# Fitting a minibinder to an EF-Tu C-terminal domain

How do you grip a surface that is both greasy and charged? This site offered aromatic rings and methionines, which favor burial, alongside charged side chains that need water or a polar partner. Our target was a translation elongation factor EFTu/EF1A C-terminal domain-containing protein from Gammaproteobacteria. All the structures and binding effects here came from computation, not experiment.

The target sequence: MPVEDKWYSIKVEAIVSLLPASESGRVNGITSGYRPNHNFGGPENVEMRMGQITVQNNEWITPGESKPVKIHFIMPDGYVVDLFPGLIWRIQEGGNLVGSGKITKLISSDVPVN

The starting minibinder, 91 residues long: MLNDKLFRVKVGDEEFIMNLKEIMQFAFNLLSSAFPKGDKIYKMFKKFLKFLSKRVEQGKFTPAMLEYLEDLMNSINPSLQITIELLEDDQ

Here is the predicted structure of the unmutated complex.
């Protein structure tokens, strides 16, 4: 539970990779506006983070593809993940693994406007 | 205050006009539809929705919380493509 009303805006560049549909069951691609469950704690972790993915040029990533994206995370105080280039994480829809991300650049870490 | 405002809520191709209390009820209904109550991911989402709901009740709901709420609802069911837009006040 957030103890204080402090929220952090964190923006990164990353490569997002979608699993083939045969592995994930997700047959449709994703594009800008997609907000999956971001899992930084491995397969047993259920504490997800929220972040909106913007695909370069608003292109689509189809199952099996990898493309550069920007991601805007908003994380409450006490739930901030230390994000750094090279970090790989799981992209899920609920408990279902649909892909992965790899951070390529930390763009900014801001205190959000309340 | 955001408590006194109305919002355009788009869910896929449908639009609704809601205040914050109605948006929170919609979010709880969305969560109940997406996950069984015993699911650990359900509990994680519910924790944050309850926190946000309390801030609405207290009149302390902020634009950052609205952004986070939109992100939460879209993460509960990513196929719906939900947006929340503040409607302009009559000044």
């Amino acid at each position: 539970m957030p103890v204080e009303d402090k929220w952090y805006s964190i923006k990164v560049e990353a490569i997002v990779s979608l699993l083939p549909a045969s592995e994930s069951g997700r047959v449709n691609g994703i594009t800008s506006g997609y907000r999956p469950n971001h899992n930084f704690g491995g397969p047993e972790n259920v504490e997800m983070r929220m972040g909106q993915i913007t695909v370069q040029n608003n292109e689509w990533i189809t199952p099996g593809e990898s493309k550069p994206v920007k991601i805007h995370f908003i994380m409450p105080d006490g739930y901030v993940v230390d994000l750094f280039p090279g970090l790989i994480w799981r992209i899920q829809e609920g408990g279902n693994l649909v892909g992965s991300g790899k951070i390529t650049k930390l763009i900014s870490s801001d205190v959000p406007v309340n | 205050m955001l408590n006194d405002k109305l919002f355009r809520v788009k869910v896929g191709d449908e639009e609704f006009i809601m205040n914050l209390k109605e948006i929170m009820q919609f979010a709880f209904n969305l969560l109940s539809s997406a996950f069984p109550k015993g699911d650990k991911i359900y509990k994680m989402f519910k924790k944050f929705l309850k926190f946000l709901s309390k801030r609405v009740e207290q009149g302390k709901f902020t634009p950052a919380m609205l952004e986070y709420l939109e992100d939460l609802m879209n993460s509960i069911n990513p196929s719906l493509q939900i947006t929340i837009e503040l409607l302009e006040d009559d000044q």

The binder met the target mainly through helices 2 and 3 and the loop that followed. Each step was made on the best design so far, which we'll call the reference, and compared with it.

## 1. P78T

For the P78T variant, we expected stronger binding than the starting design's. In the loop after helix 3, proline had packed on the target's Y34 and E93. Threonine kept that packing and added a hydrogen bond to E93, plausibly because its hydroxyl offered a donor that proline lacks. This became the reference.

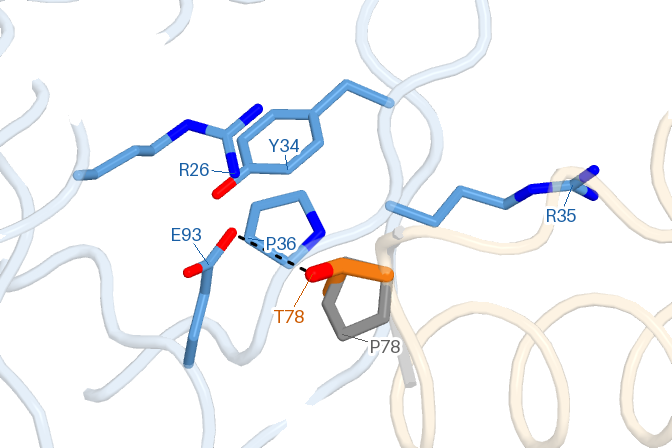
P78T near the target's Y34, R35 and E93, with the old side chain gray, the new one orange and target residues blue. Throughout, dashed lines are the polar contacts of just the one model drawn; the description keeps to bonds found in a majority of the models.

## 2. R55K and A64L

With R55K and A64L together, predicted engagement faded sharply, and no reliable pose emerged. Binder R55, in helix 2, had formed a salt bridge with the target's D5. Binder A64, in helix 3, had nestled against the target's W7, V113 and N114, with a backbone hydrogen bond to N114. Leucine might have crowded that spot, but the pair alone could not assign blame.

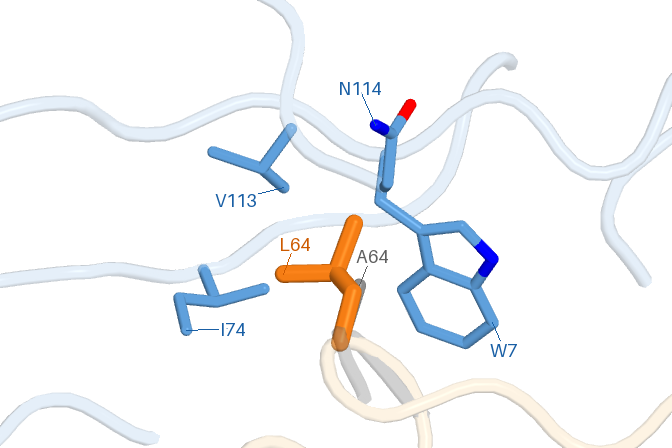
A64L laid onto the earlier design's pose, near the target's W7, V113 and N114.

## 3. R55V and E70G

With R55V and E70G, the modelled binder held the target far less firmly and had no dependable placement. Valine could not replace the salt bridge to the target's D5, nor glycine the one from helix 3 to the target's R35. Glycine might also have loosened the helix. Either mutation, or both, could have been responsible.

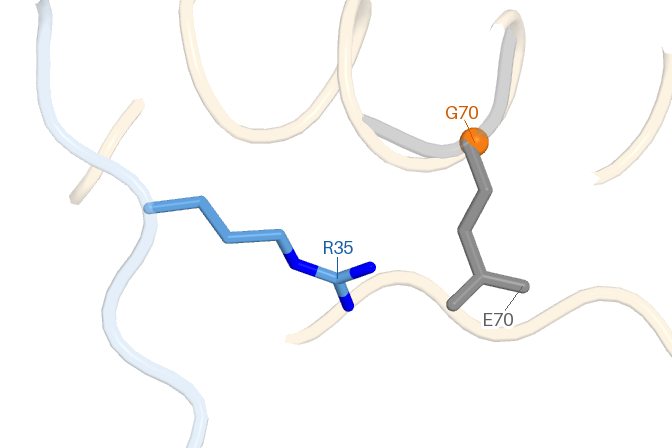
E70G laid onto the earlier design's pose, beside the target's R35.

## 4. E70D

The E70D variant showed poorer predicted binding. Aspartate kept the salt bridge to the target's R35 but lost glutamate's packing against it. So charge was apparently only part of the story, and the extra methylene probably helped too.

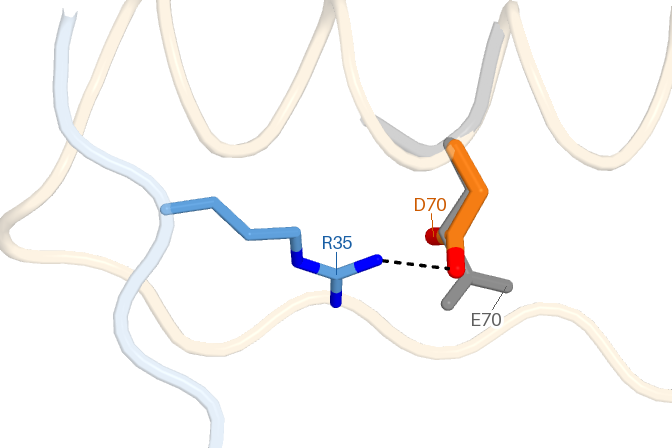
E70D beside the target's R35.

## 5. K40Y and R55Q

For K40Y with R55Q, we expected much weaker binding than the reference's, and the pose was unresolved. In helix 2, binder K40 had rested on the target's V46. Tyrosine brought a bulky ring there, while glutamine removed the charge facing the target's D5. We could not separate their effects.

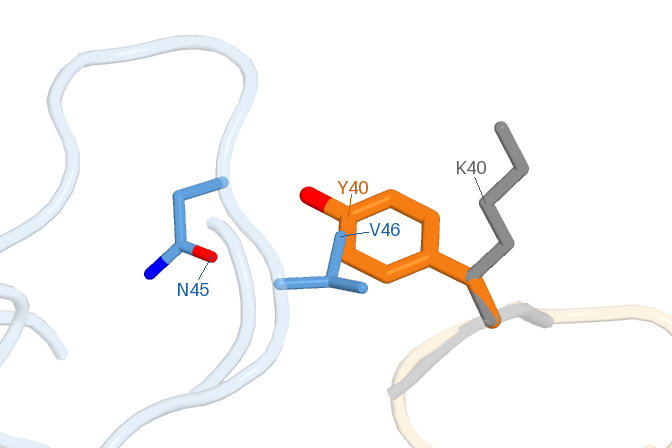
K40Y laid onto the earlier design's pose, near the target's N45 and V46.

## 6. M44V

The M44V variant's predicted engagement remained steady. This helix 2 methionine had packed on the target's E47. Valine touched both V46 and E47, and binder P63 gained contact with the target's N114. A shorter nonpolar side chain seemed sufficient but offered no advantage, so we kept methionine.

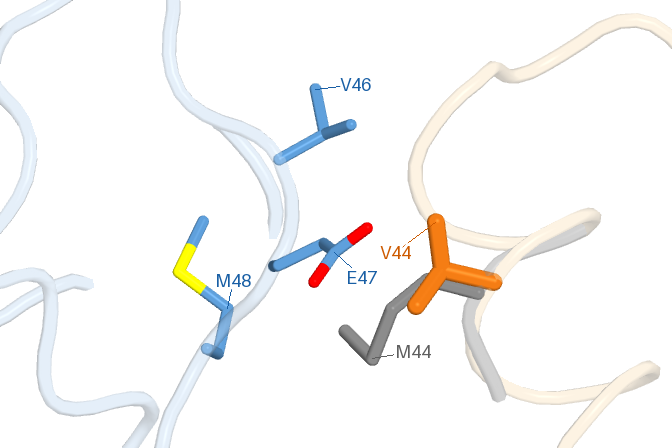
M44V near the target's V46, E47 and M48.

## 7. E70K

With E70K, the binder was predicted to hold the target less firmly. Glutamate had packed and paired with the target's R35, whereas lysine only grazed it, presumably repelled by the like charge. Binder I82 also lost its backbone hydrogen bond to R35. Glutamate stayed.

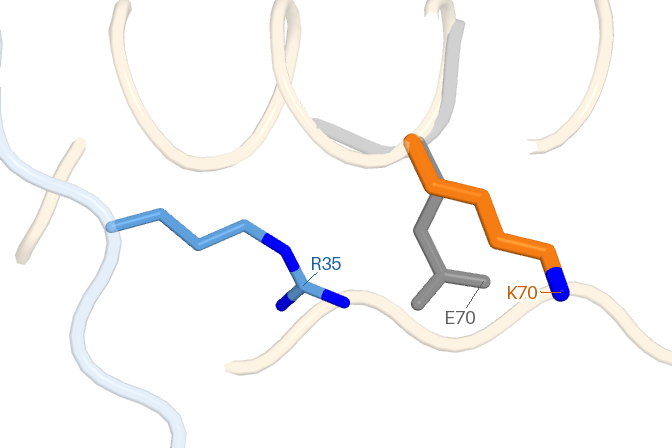
E70K beside the target's R35.

## 8. R55K

The R55K variant showed essentially unchanged binding in the model. Lysine preserved the salt bridge to the target's D5, so either positive side chain seemed to serve. Now think back to step 2: with R55K tolerated alone, A64L became the likelier cause of that collapse. The reference kept arginine.

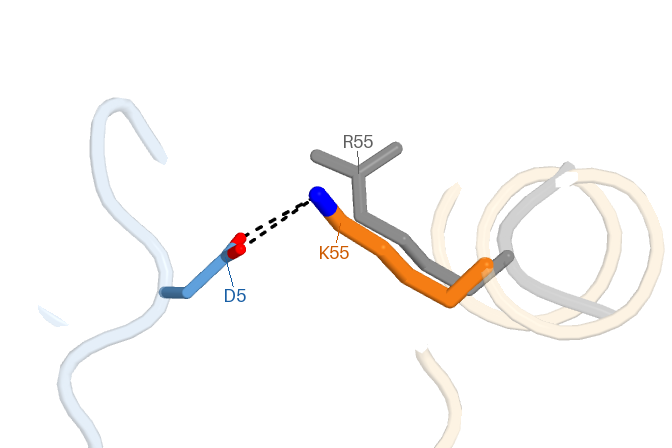
R55K beside the target's D5.

## 9. L80I

For L80I, we expected binding on par with the reference's. Neither leucine nor isoleucine at this loop position made lasting contact with the target. Binder I82 lost its backbone hydrogen bond to the target's R35 at no evident cost, suggesting that this bond was dispensable. We did not carry the mutation forward.

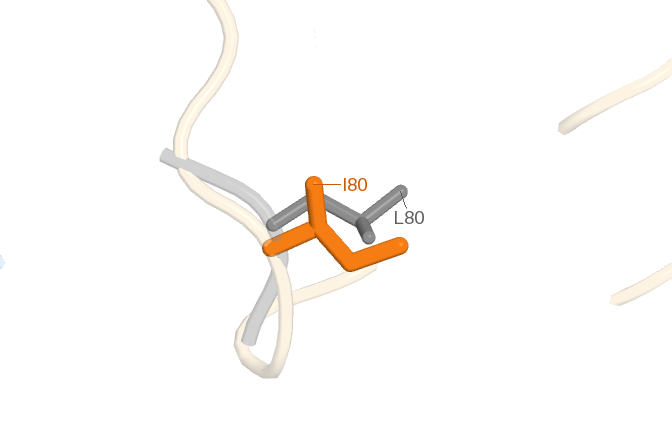
L80I, with no target residue close enough to be drawn.

## 10. E67S

The E67S variant's predicted engagement intensified. In helix 3, glutamate had packed on the target's I74, which serine scarcely reached. Elsewhere, binder M44 gained packing on the target's M48, and binder P63 on its N114. Removing a charge beside a greasy residue might have helped, though the contacts gave no clear explanation. The new reference carried P78T and E67S.

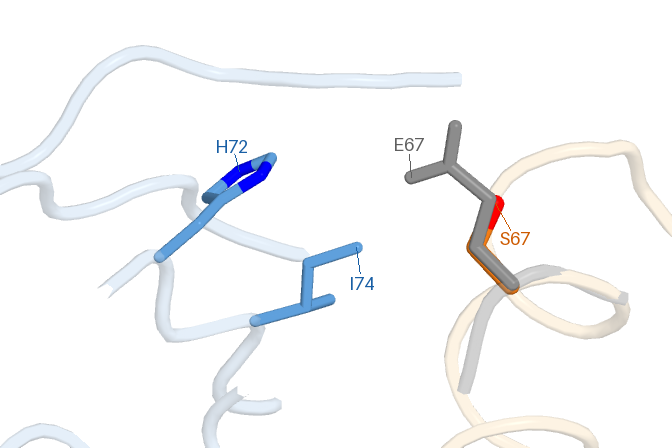
E67S near the target's H72 and I74.

## 11. D71M

With D71M, the modelled binder held the target far less firmly. This helix 3 aspartate had packed on the target's R35 and M50 and formed a salt bridge with R35. Methionine kept the packing and even reached the target's I74, but the bridge was gone, and binder I41 lost contact with the target's M48. Extra nonpolar contact apparently could not pay for the lost charge pair.

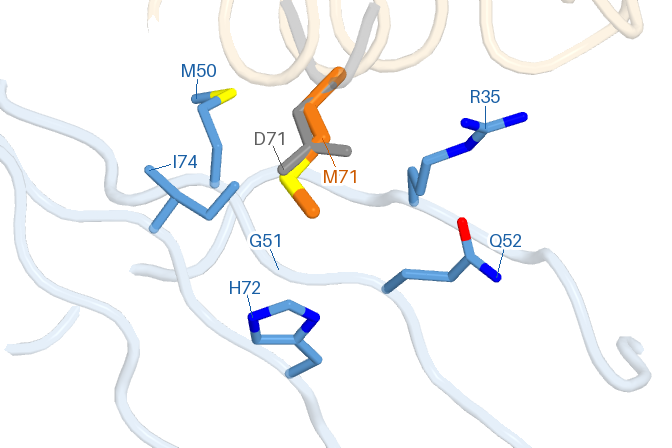
D71M among the target's R35, M50 and I74.

## 12. F48M

The F48M variant showed much poorer predicted binding, with no trustworthy pose. The phenylalanine in helix 2 had lain against the target's M1 and Y79. Methionine is also hydrophobic, so the loss may have reflected shape: a flexible chain had replaced a flat, rigid ring.

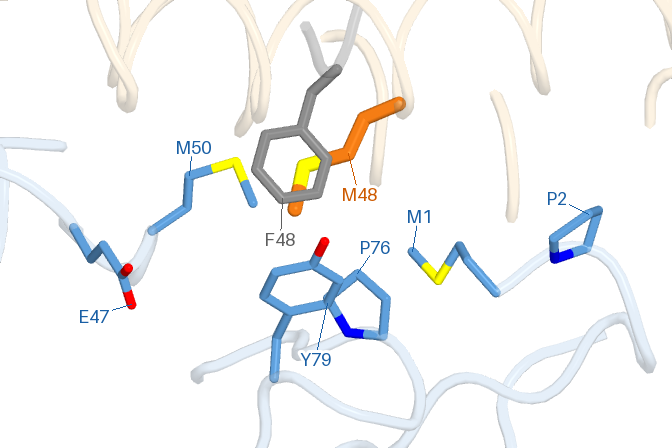
F48M near the target's M1, P2, E47 and Y79.

## 13. L52A

For L52A, we expected far weaker binding than the reference's. Leucine had packed on the target's W7, and alanine made no lasting contact. Its helix 2 neighbors suffered too: K47 lost its salt bridge to the target's E47, F48 its packing on the target's Y79, and F51 its packing on W7. Leucine's bulk seemed to seat this whole stretch of helix.

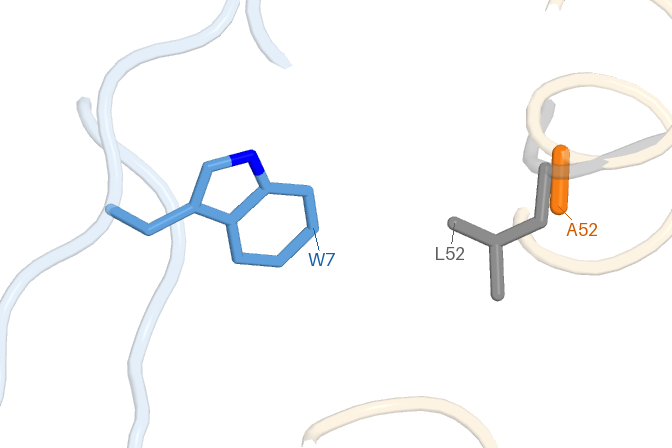
L52A beside the target's W7.

## 14. D71V and Q81R

With D71V and Q81R, predicted engagement fell steeply, leaving no credible pose. Valine removed the charge paired with the target's R35, while binder Q81, in the loop, had made no stable target contact. Step 11 made position 71 the natural suspect, although the added arginine could have contributed.

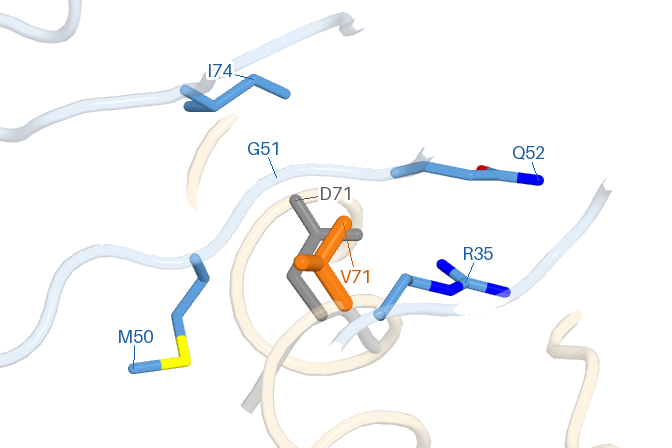
D71V laid onto the earlier design's pose, near the target's R35, M50 and I74.

## 15. F48H and N74G

With F48H and N74G, the binder was predicted to hold the target more firmly. Histidine gave up phenylalanine's contact with the target's M1, kept the packing on Y79 and added a hydrogen bond to E47. A flat ring with a polar edge plausibly suited those neighbors.

In helix 3, glycine largely gave up asparagine's packing on the target's R35. Meanwhile, binder Q81 gained a hydrogen bond to the backbone of the target's S32, and binder T78 lost contact with its Y34. Neither mutation was tried alone, so they shared the credit, and both entered the reference.

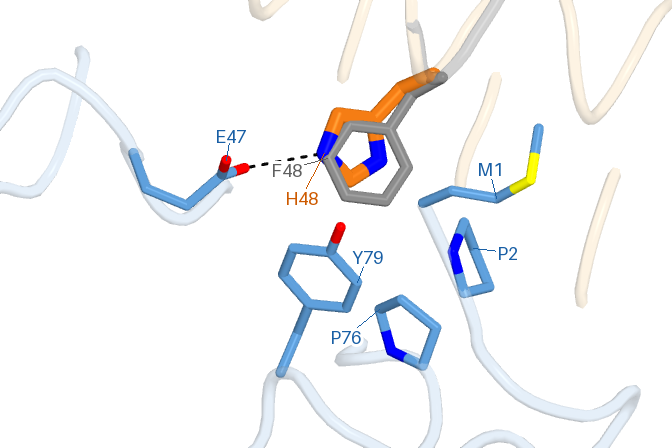
F48H near the target's M1, E47 and Y79.

## 16. S67E

The S67E variant showed about the same predicted binding. Restoring glutamate restored packing on the target's I74, while binder F51 lost contact with the target's M1. Serine's earlier advantage thus appeared to depend on context, and a charge beside I74 was not always costly. We kept serine.

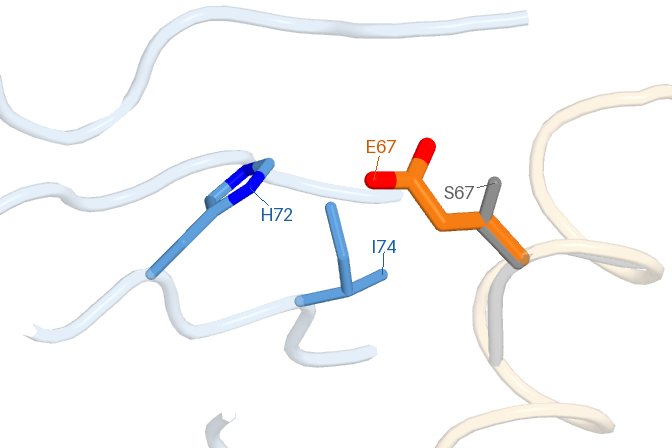
S67E near the target's H72 and I74.

## What this target wants

The best design came from step 15 and carried F48H, E67S, N74G and P78T. Its interface was modelled with confidence, and its predicted binding was far better than the starting design's.

The final sequence: MLNDKLFRVKVGDEEFIMNLKEIMQFAFNLLSSAFPKGDKIYKMFKKHLKFLSKRVEQGKFTPAMLSYLEDLMGSINTSLQITIELLEDDQ

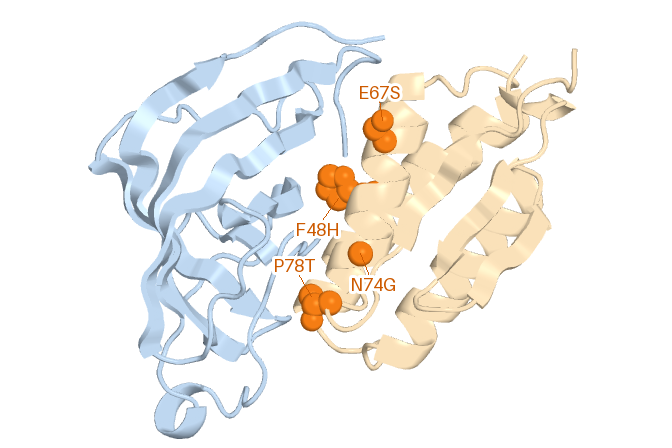
The final complex, with the target pale blue, the binder pale orange and the side chains that differ from the start as orange spheres.

So what did the predictions favor? Against the target's W7, they favored leucine's bulk at binder position 52 and probably a small residue at 64. At binder position 48, they favored a flat ring beside the target's Y79, with histidine, in the company of G74, also reaching the target's E47. Binder F45, F51, Y68 and L72 supplied further packing around the target's W7 and M50, but were never varied.

On the polar side, they favored two acids facing the target's R35, glutamate at binder position 70 and aspartate at 71, and threonine at 78 to hydrogen-bond with the target's E93. Either arginine or lysine served at 55, opposite the target's D5, although neutral residues there were tried only alongside other mutations. Binder positions 44 and 80 tolerated conservative swaps, and serine's benefit at 67 was conditional.

The changes to avoid were shrinking binder L52, trading the ring at 48 for a flexible chain, shortening or reversing the acid at 70, and giving up the charge at 71 for more hydrophobic contact.